Designing a minibinder against glucose inhibited division protein B

The target was glucose inhibited division protein B from Bdellovibrio bacteriovorus.

Target sequence: MADALHFADSILASQAIMKSNPNLDRIYDLGSGNGFPGLVFALLYPKVQVVLVEFDQKKCEFLTHVAGVLKLANVTVENKTIESFPDGSMNYVMARGLANISKSIMITRKVVPKGGVFYHLKSEEWGIEVGDIPTQLCSVWTPSLVGEYKLPIGAIKFSVVKTDKIA

Starting binder sequence: MTVEEIKKAFGVSDEEAAPYYVIYELAKGNPEFLKEKAKEAHEKMKDSGETNETVALLLMLKKIVEALQ

Folding the sequences together gives this model.
Amino acid sequence: MADALHFADSILASQAIMKSNPNLDRIYDLGSGNGFPGLVFALLYPKVQVVLVEFDQKKCEFLTHVAGVLKLANVTVENKTIESFPDGSMNYVMARGLANISKSIMITRKVVPKGGVFYHLKSEEWGIEVGDIPTQLCSVWTPSLVGEYKLPIGAIKFSVVKTDKIA
Amino acid sequence: MTVEEIKKAFGVSDEEAAPYYVIYELAKGNPEFLKEKAKEAHEKMKDSGETNETVALLLMLKKIVEALQ
């Protein structure tokens, strides 16, 4: 089922992100849903503050309940839209399944400041999504590959692509 | 542990084996350790009244991470 694969991806992606940015102290999981990757990230890295951003109240109730059962002191659940956060407030963000890369960086263009980073959890199609980024957005965001991993379960490949906010 | 060994040991399908495979790699290839932590996670769920499979996986991961610290 999809949650099992997202769980596995979350472990690998969290490790790749922290290897790439070992001093990261706060990260926003945008459209957290069932808590992937955010809850897994928080479990693996208890010194990192993880903010779960989700607009659906029932999903937020679930996330709050699970964080309580797991006694995760480093998790905050925010039941609001991404756009309602202050401009420049999200230095580091990650998402699985929010939107394609182009739409995701457009959605977050105000909340992610210059010098901030968006980590995109993707599967095998990330190269197509990077190629589809409009030229106008490429002057503001620089995409690069953080890591790729293959599971021995079918031809399943996961990746983390980052987009650095350069302007 | 191979994917087939995981499927047999935990009674799961191909895709359902993915979390166990990755967690097994975290546990440095110790299947008895993984089974022990799965049992501990199940007991924690029972005490909390939680029955969600995703929560069970998260509790198992938590127990493994705590033991590796």

All structures, and every verdict on whether a change helped binding, came from computation rather than measurement.

Mutant 1. The change V22I fell in the binder's second helix, where the valine rested against target A8, I11 and L12. Predicted binding was essentially unchanged, and the starting design remained the running best. Isoleucine touched the same residues, while binder E15 lost contact with target L5. The hydrophobic patch apparently accepted an extra carbon without rewarding it.

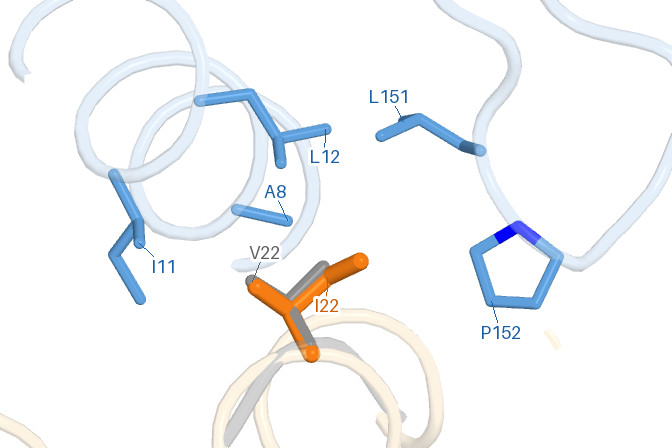
V22I beside target A8, I11 and L12, with the old side chain in gray, the new one in orange and target residues in blue. The close-ups each come from a single predicted structure, whose polar contacts are dashed; the discussion ignores those that don't recur across predictions.

Mutant 2. P19A replaced a helix 2 proline that lay against target A4 and F7. The mutant was predicted to improve binding and became the running best. Alanine kept both partners, binder A18 reached target P152 and I153, and binder L57 reached target A4. Proline lacks the amide hydrogen used in helical hydrogen bonds, so removing it may have let the helix settle more closely.

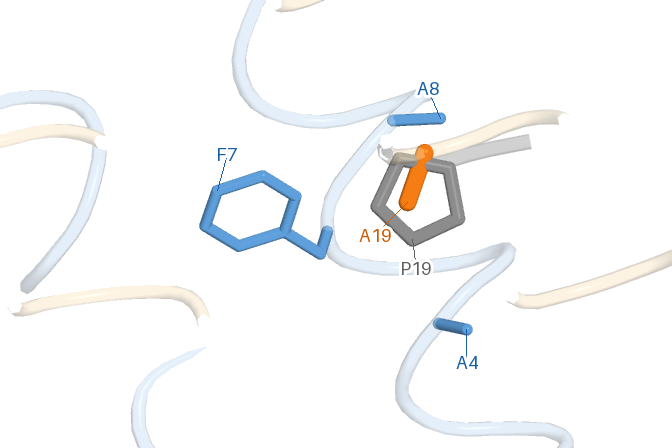
P19A with target A4, F7 and A8.

Mutant 3. E15L altered a helix 2 glutamate that touched target M1 and L5. It was expected to reduce affinity sharply and was dropped. Leucine met the same partners, but binder A18, V55 and L57 lost their respective contacts with target P152, V66 and A4. These scattered losses suggested a shift in how the binder sat.

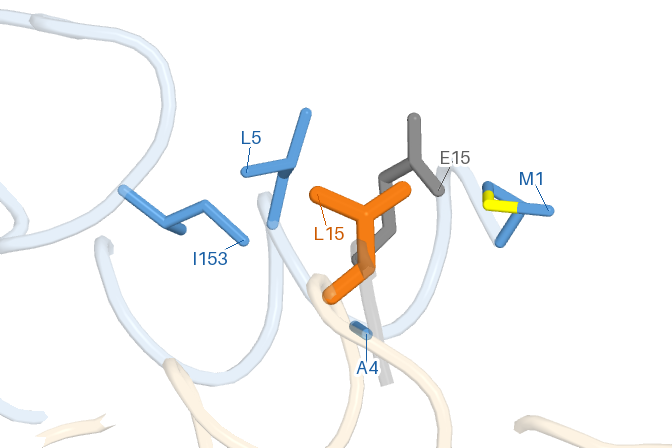
E15L with target M1, A4, L5 and I153.

Mutant 4. E15D shortened that same glutamate, and V55I enlarged a helix 4 valine lying on target V66. The pair outperformed the running best in silico, and both changes were carried forward. Aspartate retained target L5 but not M1, and isoleucine stayed on V66. Fuller hydrophobic packing at position 55 was a possible explanation, although neither change was tested alone.

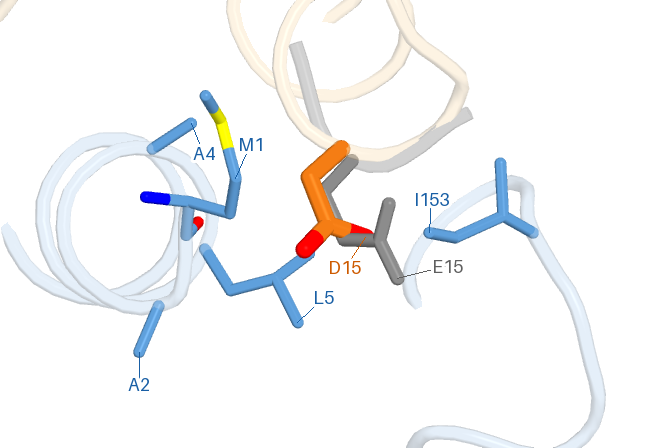
E15D with target M1, A4, L5 and I153.

Mutant 5. E16G removed a helix 2 side chain that only grazed target A4. Expected affinity stayed about level, and the change was not kept. Glycine was just as marginal a neighbor of A4, so the glutamate had probably contributed little to the interface.

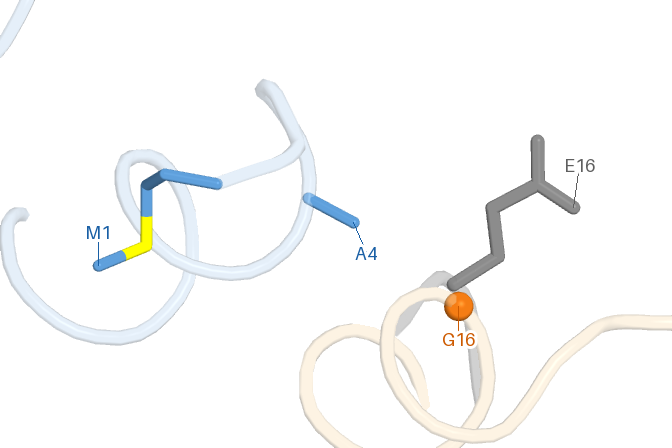
E16G near target M1 and A4.

Mutant 6. I55S, L58F and V65L all fell in helix 4. I55 had contacted target V66, L58 had nestled among target F7, L39, L43 and L70, and V65 had brushed target L43 and L44. The combination was predicted to weaken binding greatly and was discarded. No reliable binding arrangement emerged. Serine may have given up hydrophobic contact, or phenylalanine may have crowded the pocket, but the effects could not be separated.

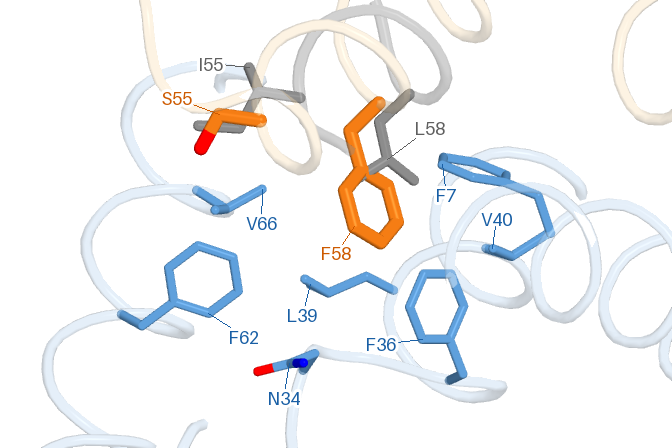
L58F and I55S with target F7, F36, L39, V40 and V66.

Mutant 7. I23K placed a lysine in helix 2, where isoleucine had leaned on target F7. This mutant underperformed badly in silico and was rejected. Its position on the target could not be modelled with confidence. A likely reason was the cost of taking a charged group out of water and into hydrophobic surroundings.

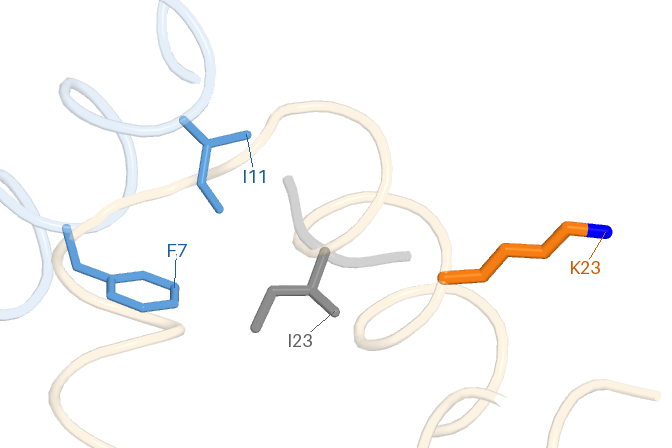
I23K, laid onto the earlier design's pose, with target F7 and I11.

Mutant 8. L26Y, E50Y and K62W introduced aromatic rings. L26 in helix 2 had skimmed target Q15 and L44, and E50 in a loop had hydrogen-bonded to target H65. K62 in helix 4 had lain along target L43 and L70 and hydrogen-bonded to the L70 backbone. A large loss of affinity was expected, so the running best stood. The complex was too uncertain to read, and either added bulk or disrupted hydrogen bonds could have been responsible.

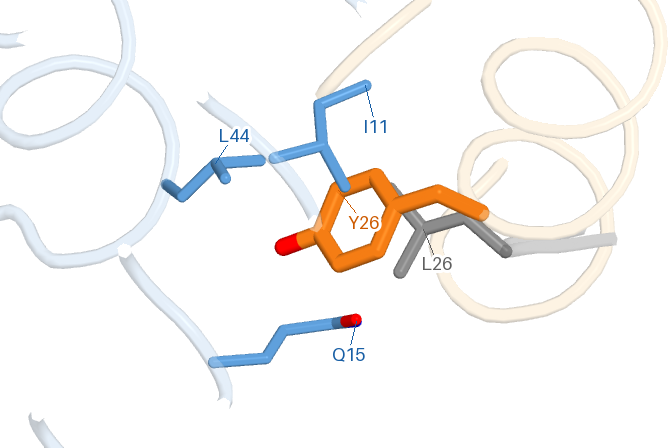
L26Y with target I11, Q15 and L44.

Mutant 9. V22L, N52E and T54H were made together. V22 had sat on target A8, I11 and L12, while the loop residue N52 had only a glancing contact with target F62. T54 in helix 4 had touched target F36 and hydrogen-bonded to target D3. The set was predicted to impair binding severely and was not retained. No dependable placement was found. Histidine may have fitted poorly between D3 and F36, though the other changes could equally have mattered.

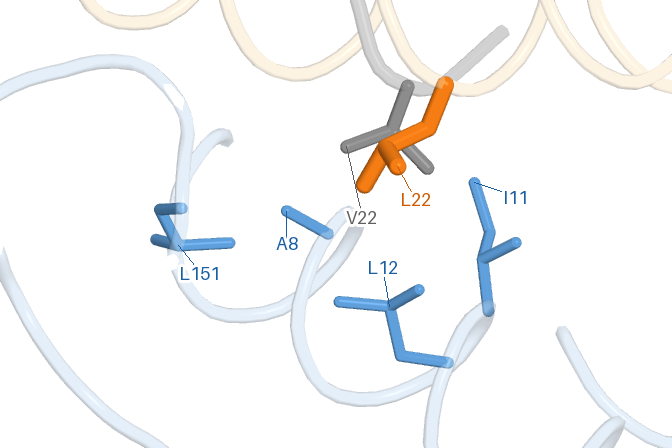
V22L with target A8, I11, L12 and L151.

Mutant 10. L58I swapped in an isomer of the helix 4 leucine surrounded by target F7, L39, L43 and L70. It was expected to reduce affinity drastically and was dropped. The binder no longer docked convincingly. Since size and hydrophobicity were preserved, shape was the probable cause: isoleucine branches nearer the backbone and may not have filled the pocket as leucine did.

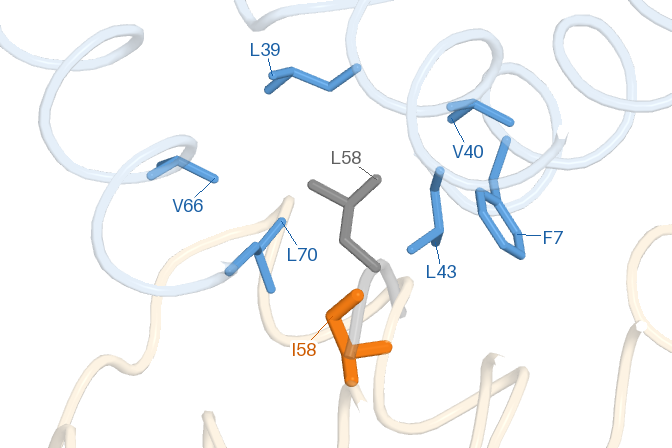
L58I among target F7, L39, V40, L43, V66 and L70.

Mutant 11. Y21E and I23A changed helix 2 residues touching target P152 and F7, respectively, and E50R replaced the hydrogen-bond partner of target H65. In silico, the mutant underperformed by a wide margin and was set aside. Glutamate still met P152, and binder L61 gained target V40, but neither alanine nor arginine held a stable contact. Losing the F7 packing, the H65 bond or both may have caused the decline.

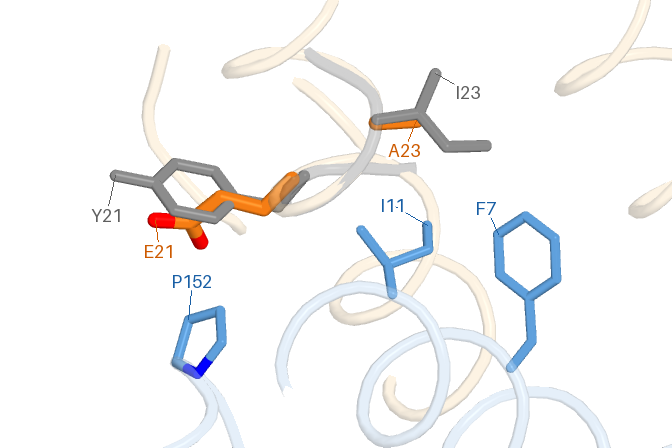
Y21E and I23A with target F7, I11 and P152.

Mutant 12. D15W put tryptophan in place of the helix 2 aspartate next to target L5. Binding was predicted to weaken substantially, and aspartate stayed. The ring reached target A4, L5, I153 and I156, while binder A19 lost target A4. Touching more of the target was not enough, perhaps because the rigid ring pushed the helix out of position.

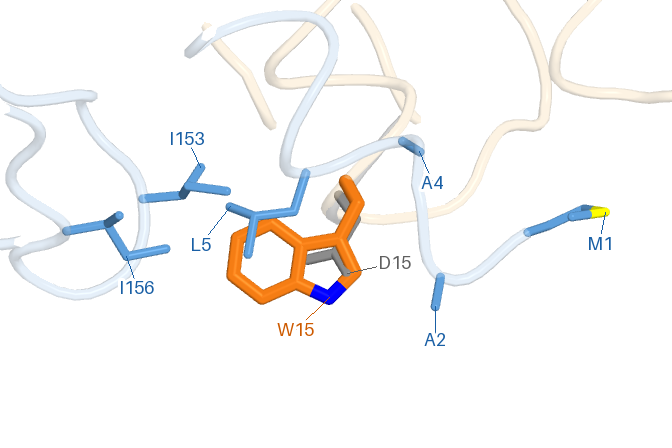
D15W with target A4, L5, I153 and I156.

Mutant 13. I23L exchanged the helix 2 isoleucine on target F7 for its isomer. The change was predicted to strengthen binding greatly, making this the running best. Leucine also lay against F7, and binder L61 gained target V40. So small a difference in contacts did not fully explain the gain, though leucine's branching and greater preference for helices may have improved the fit.

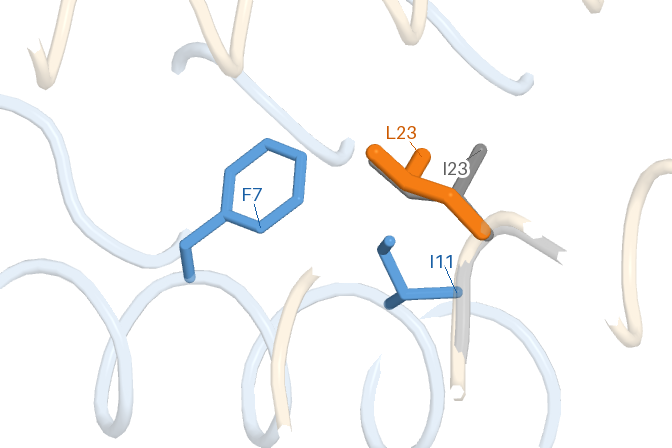
I23L with target F7 and I11.

Mutant 14. The changes were D14P, L57T and K62Q. D14 in helix 2 had grazed target I153, and L57 in helix 4 had covered target A4 and F7. K62 had contacted target L43 and L70, including the L70 backbone. Together they were predicted to impair binding strongly, and none was kept. Proline remained peripheral, threonine lost A4, and glutamine preserved the backbone hydrogen bond but stopped packing against L70. Reduced nonpolar contact was a plausible cause.

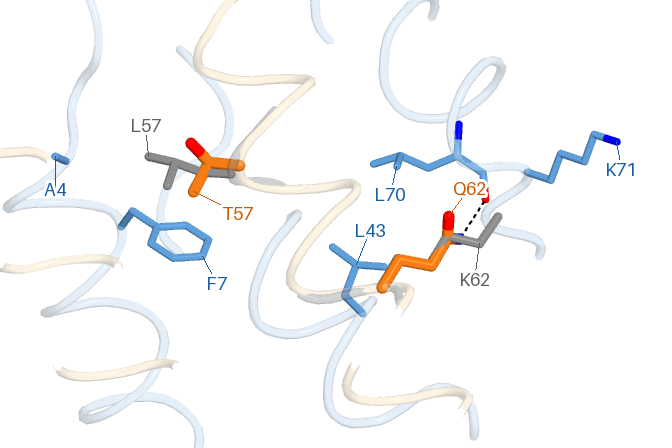
K62Q and L57T with target A4, F7, L43, L70 and K71.

Mutant 15. A19M, K44R and I55A came next. A19 had touched target A4 and F7, K44 in helix 3 had sat near the like charge of target K71, and I55 had rested on target V66. Expected affinity fell steeply, leaving the running best in place. Methionine kept alanine's partners, arginine brushed target V69, and the new alanine scarcely reached target V66 and L70. Binder T54 gained target F62, but binder L57, L61 and K62 lost packing with target A4, V40 and L70, respectively. Extra bulk at 19 or a gap at 55 may have unseated helix 4.

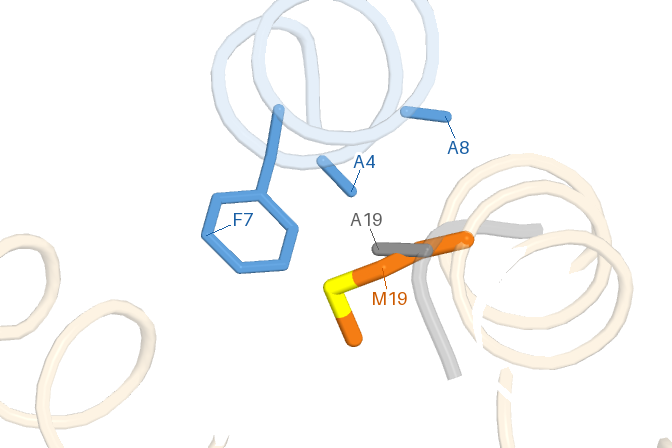
A19M with target A4, F7 and A8.

Mutant 16. A18T enlarged a helix 2 alanine that contacted target I153. The mutant performed about as well as the running best in silico and was not adopted. Threonine touched target L5, L151, P152 and I153, and binder D14 also packed against I153. The added contacts may have been offset by threonine's weaker preference for helices.

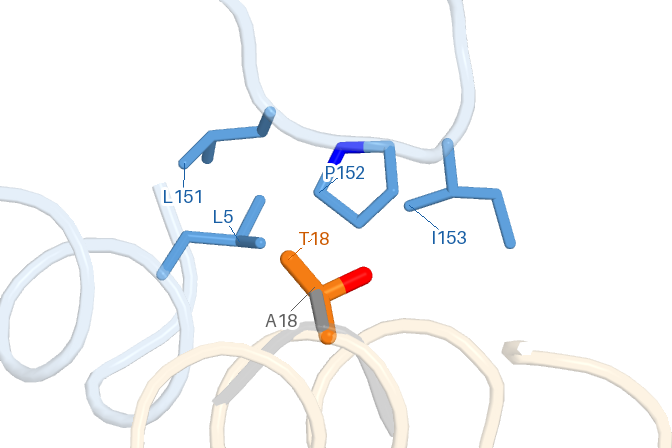
A18T with target L5, L151, P152 and I153.

Mutant 17. D15M again replaced the aspartate beside target L5. It was predicted to leave binding much the same, so aspartate was retained. Methionine touched target M1 and L5, just as the poorly tolerated leucine had in an earlier design. Contacts did not explain that difference, although a flexible, unbranched chain may have been easier to accommodate than leucine or tryptophan.

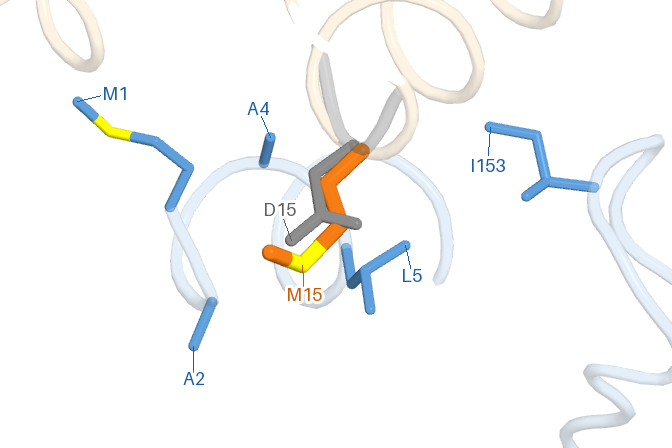
D15M with target M1, A4, L5 and I153.

Mutant 18. L26V, S48R and T54N were combined. L26 had skimmed target Q15 and L44, S48 in helix 3 had no consistent partner, and T54 had touched target F36 while hydrogen-bonding to target D3. The combination was expected to enhance affinity and became the running best. Valine grazed target I11 and Q15, arginine lay against target V69, and asparagine kept threonine's interactions while also packing against D3. Binder N52 gained target F62, and binder L58 gained target F36 and V40. Closer seating of helix 4 may have helped, but no single change could be credited.

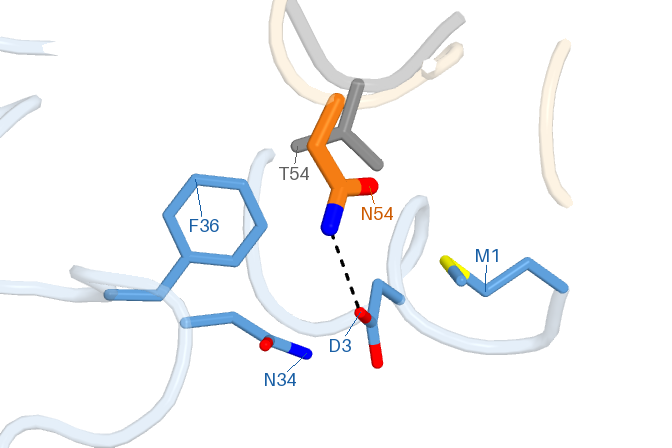
T54N with target D3, N34 and F36.

Mutant 19. A18K, L23F and V65D altered residues that had, respectively, contacted target P152 and I153, leaned on target F7, and brushed target L43 and L44. The mutant was predicted to weaken binding severely and was discarded. No trustworthy complex was obtained. New charges beside hydrophobic surfaces or an oversized ring at 23 could each have interfered.

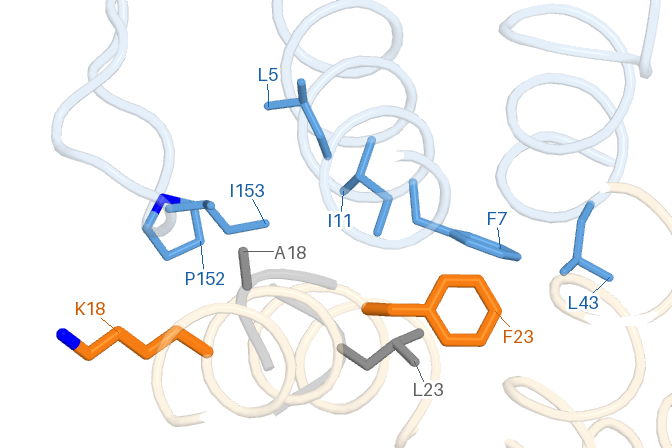
L23F and A18K with target L5, F7, I11, P152 and I153.

Mutant 18 was the best design overall, carrying E15D, P19A, I23L, L26V, S48R, T54N and V55I. It had a confidently modelled interface and was predicted to bind far more strongly than the starting design.

Final binder sequence: MTVEEIKKAFGVSDDEAAAYYVLYEVAKGNPEFLKEKAKEAHEKMKDRGETNENIALLLMLKKIVEALQ

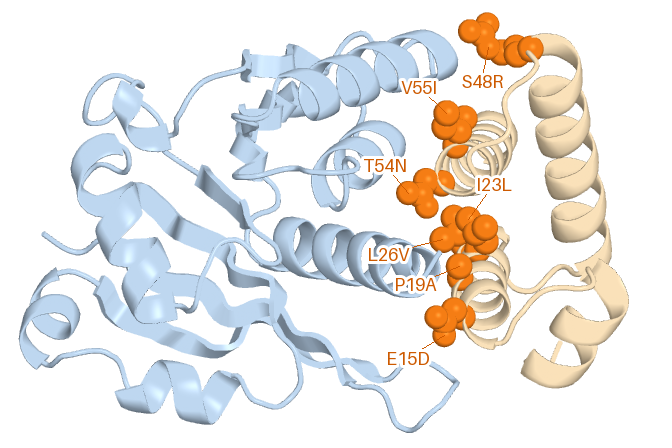
The final complex, with the target in pale blue, the binder in pale orange and side chains that differ from the start as orange spheres.

For this target, the predictions favored a closely fitted hydrophobic core on binder helices 2 and 4. Binder A19, L23, L57, L58 and L61 gathered around target F7, with L58 and L61 extending to target V40 and L43. Leucine was strongly preferred over isoleucine at both 23 and 58. Alanine was favored over proline at 19, and either valine or isoleucine suited position 22 against target A8, I11 and L12. Binder I55 and L59 covered target V66 and L70, while binder V3, A18 and Y21 met the target loop around P152.

Around this core, the favored design used polar side chains: binder E50 hydrogen-bonded to target H65, N54 to target D3, and K62 to the backbone of target L70. The long chains of binder K62 and R48 also supplied packing. Changes at these positions came only in combinations, so their individual worth remained uncertain.

The predictions argued against lysine at 23 and against leucine or tryptophan at 15, where acidic residues or methionine were accepted. Less decisively, they discouraged small residues at 55 and aromatic rings at 23 or 58. Overall, they favored side chains shaped to their sites over those that simply touched more of the target.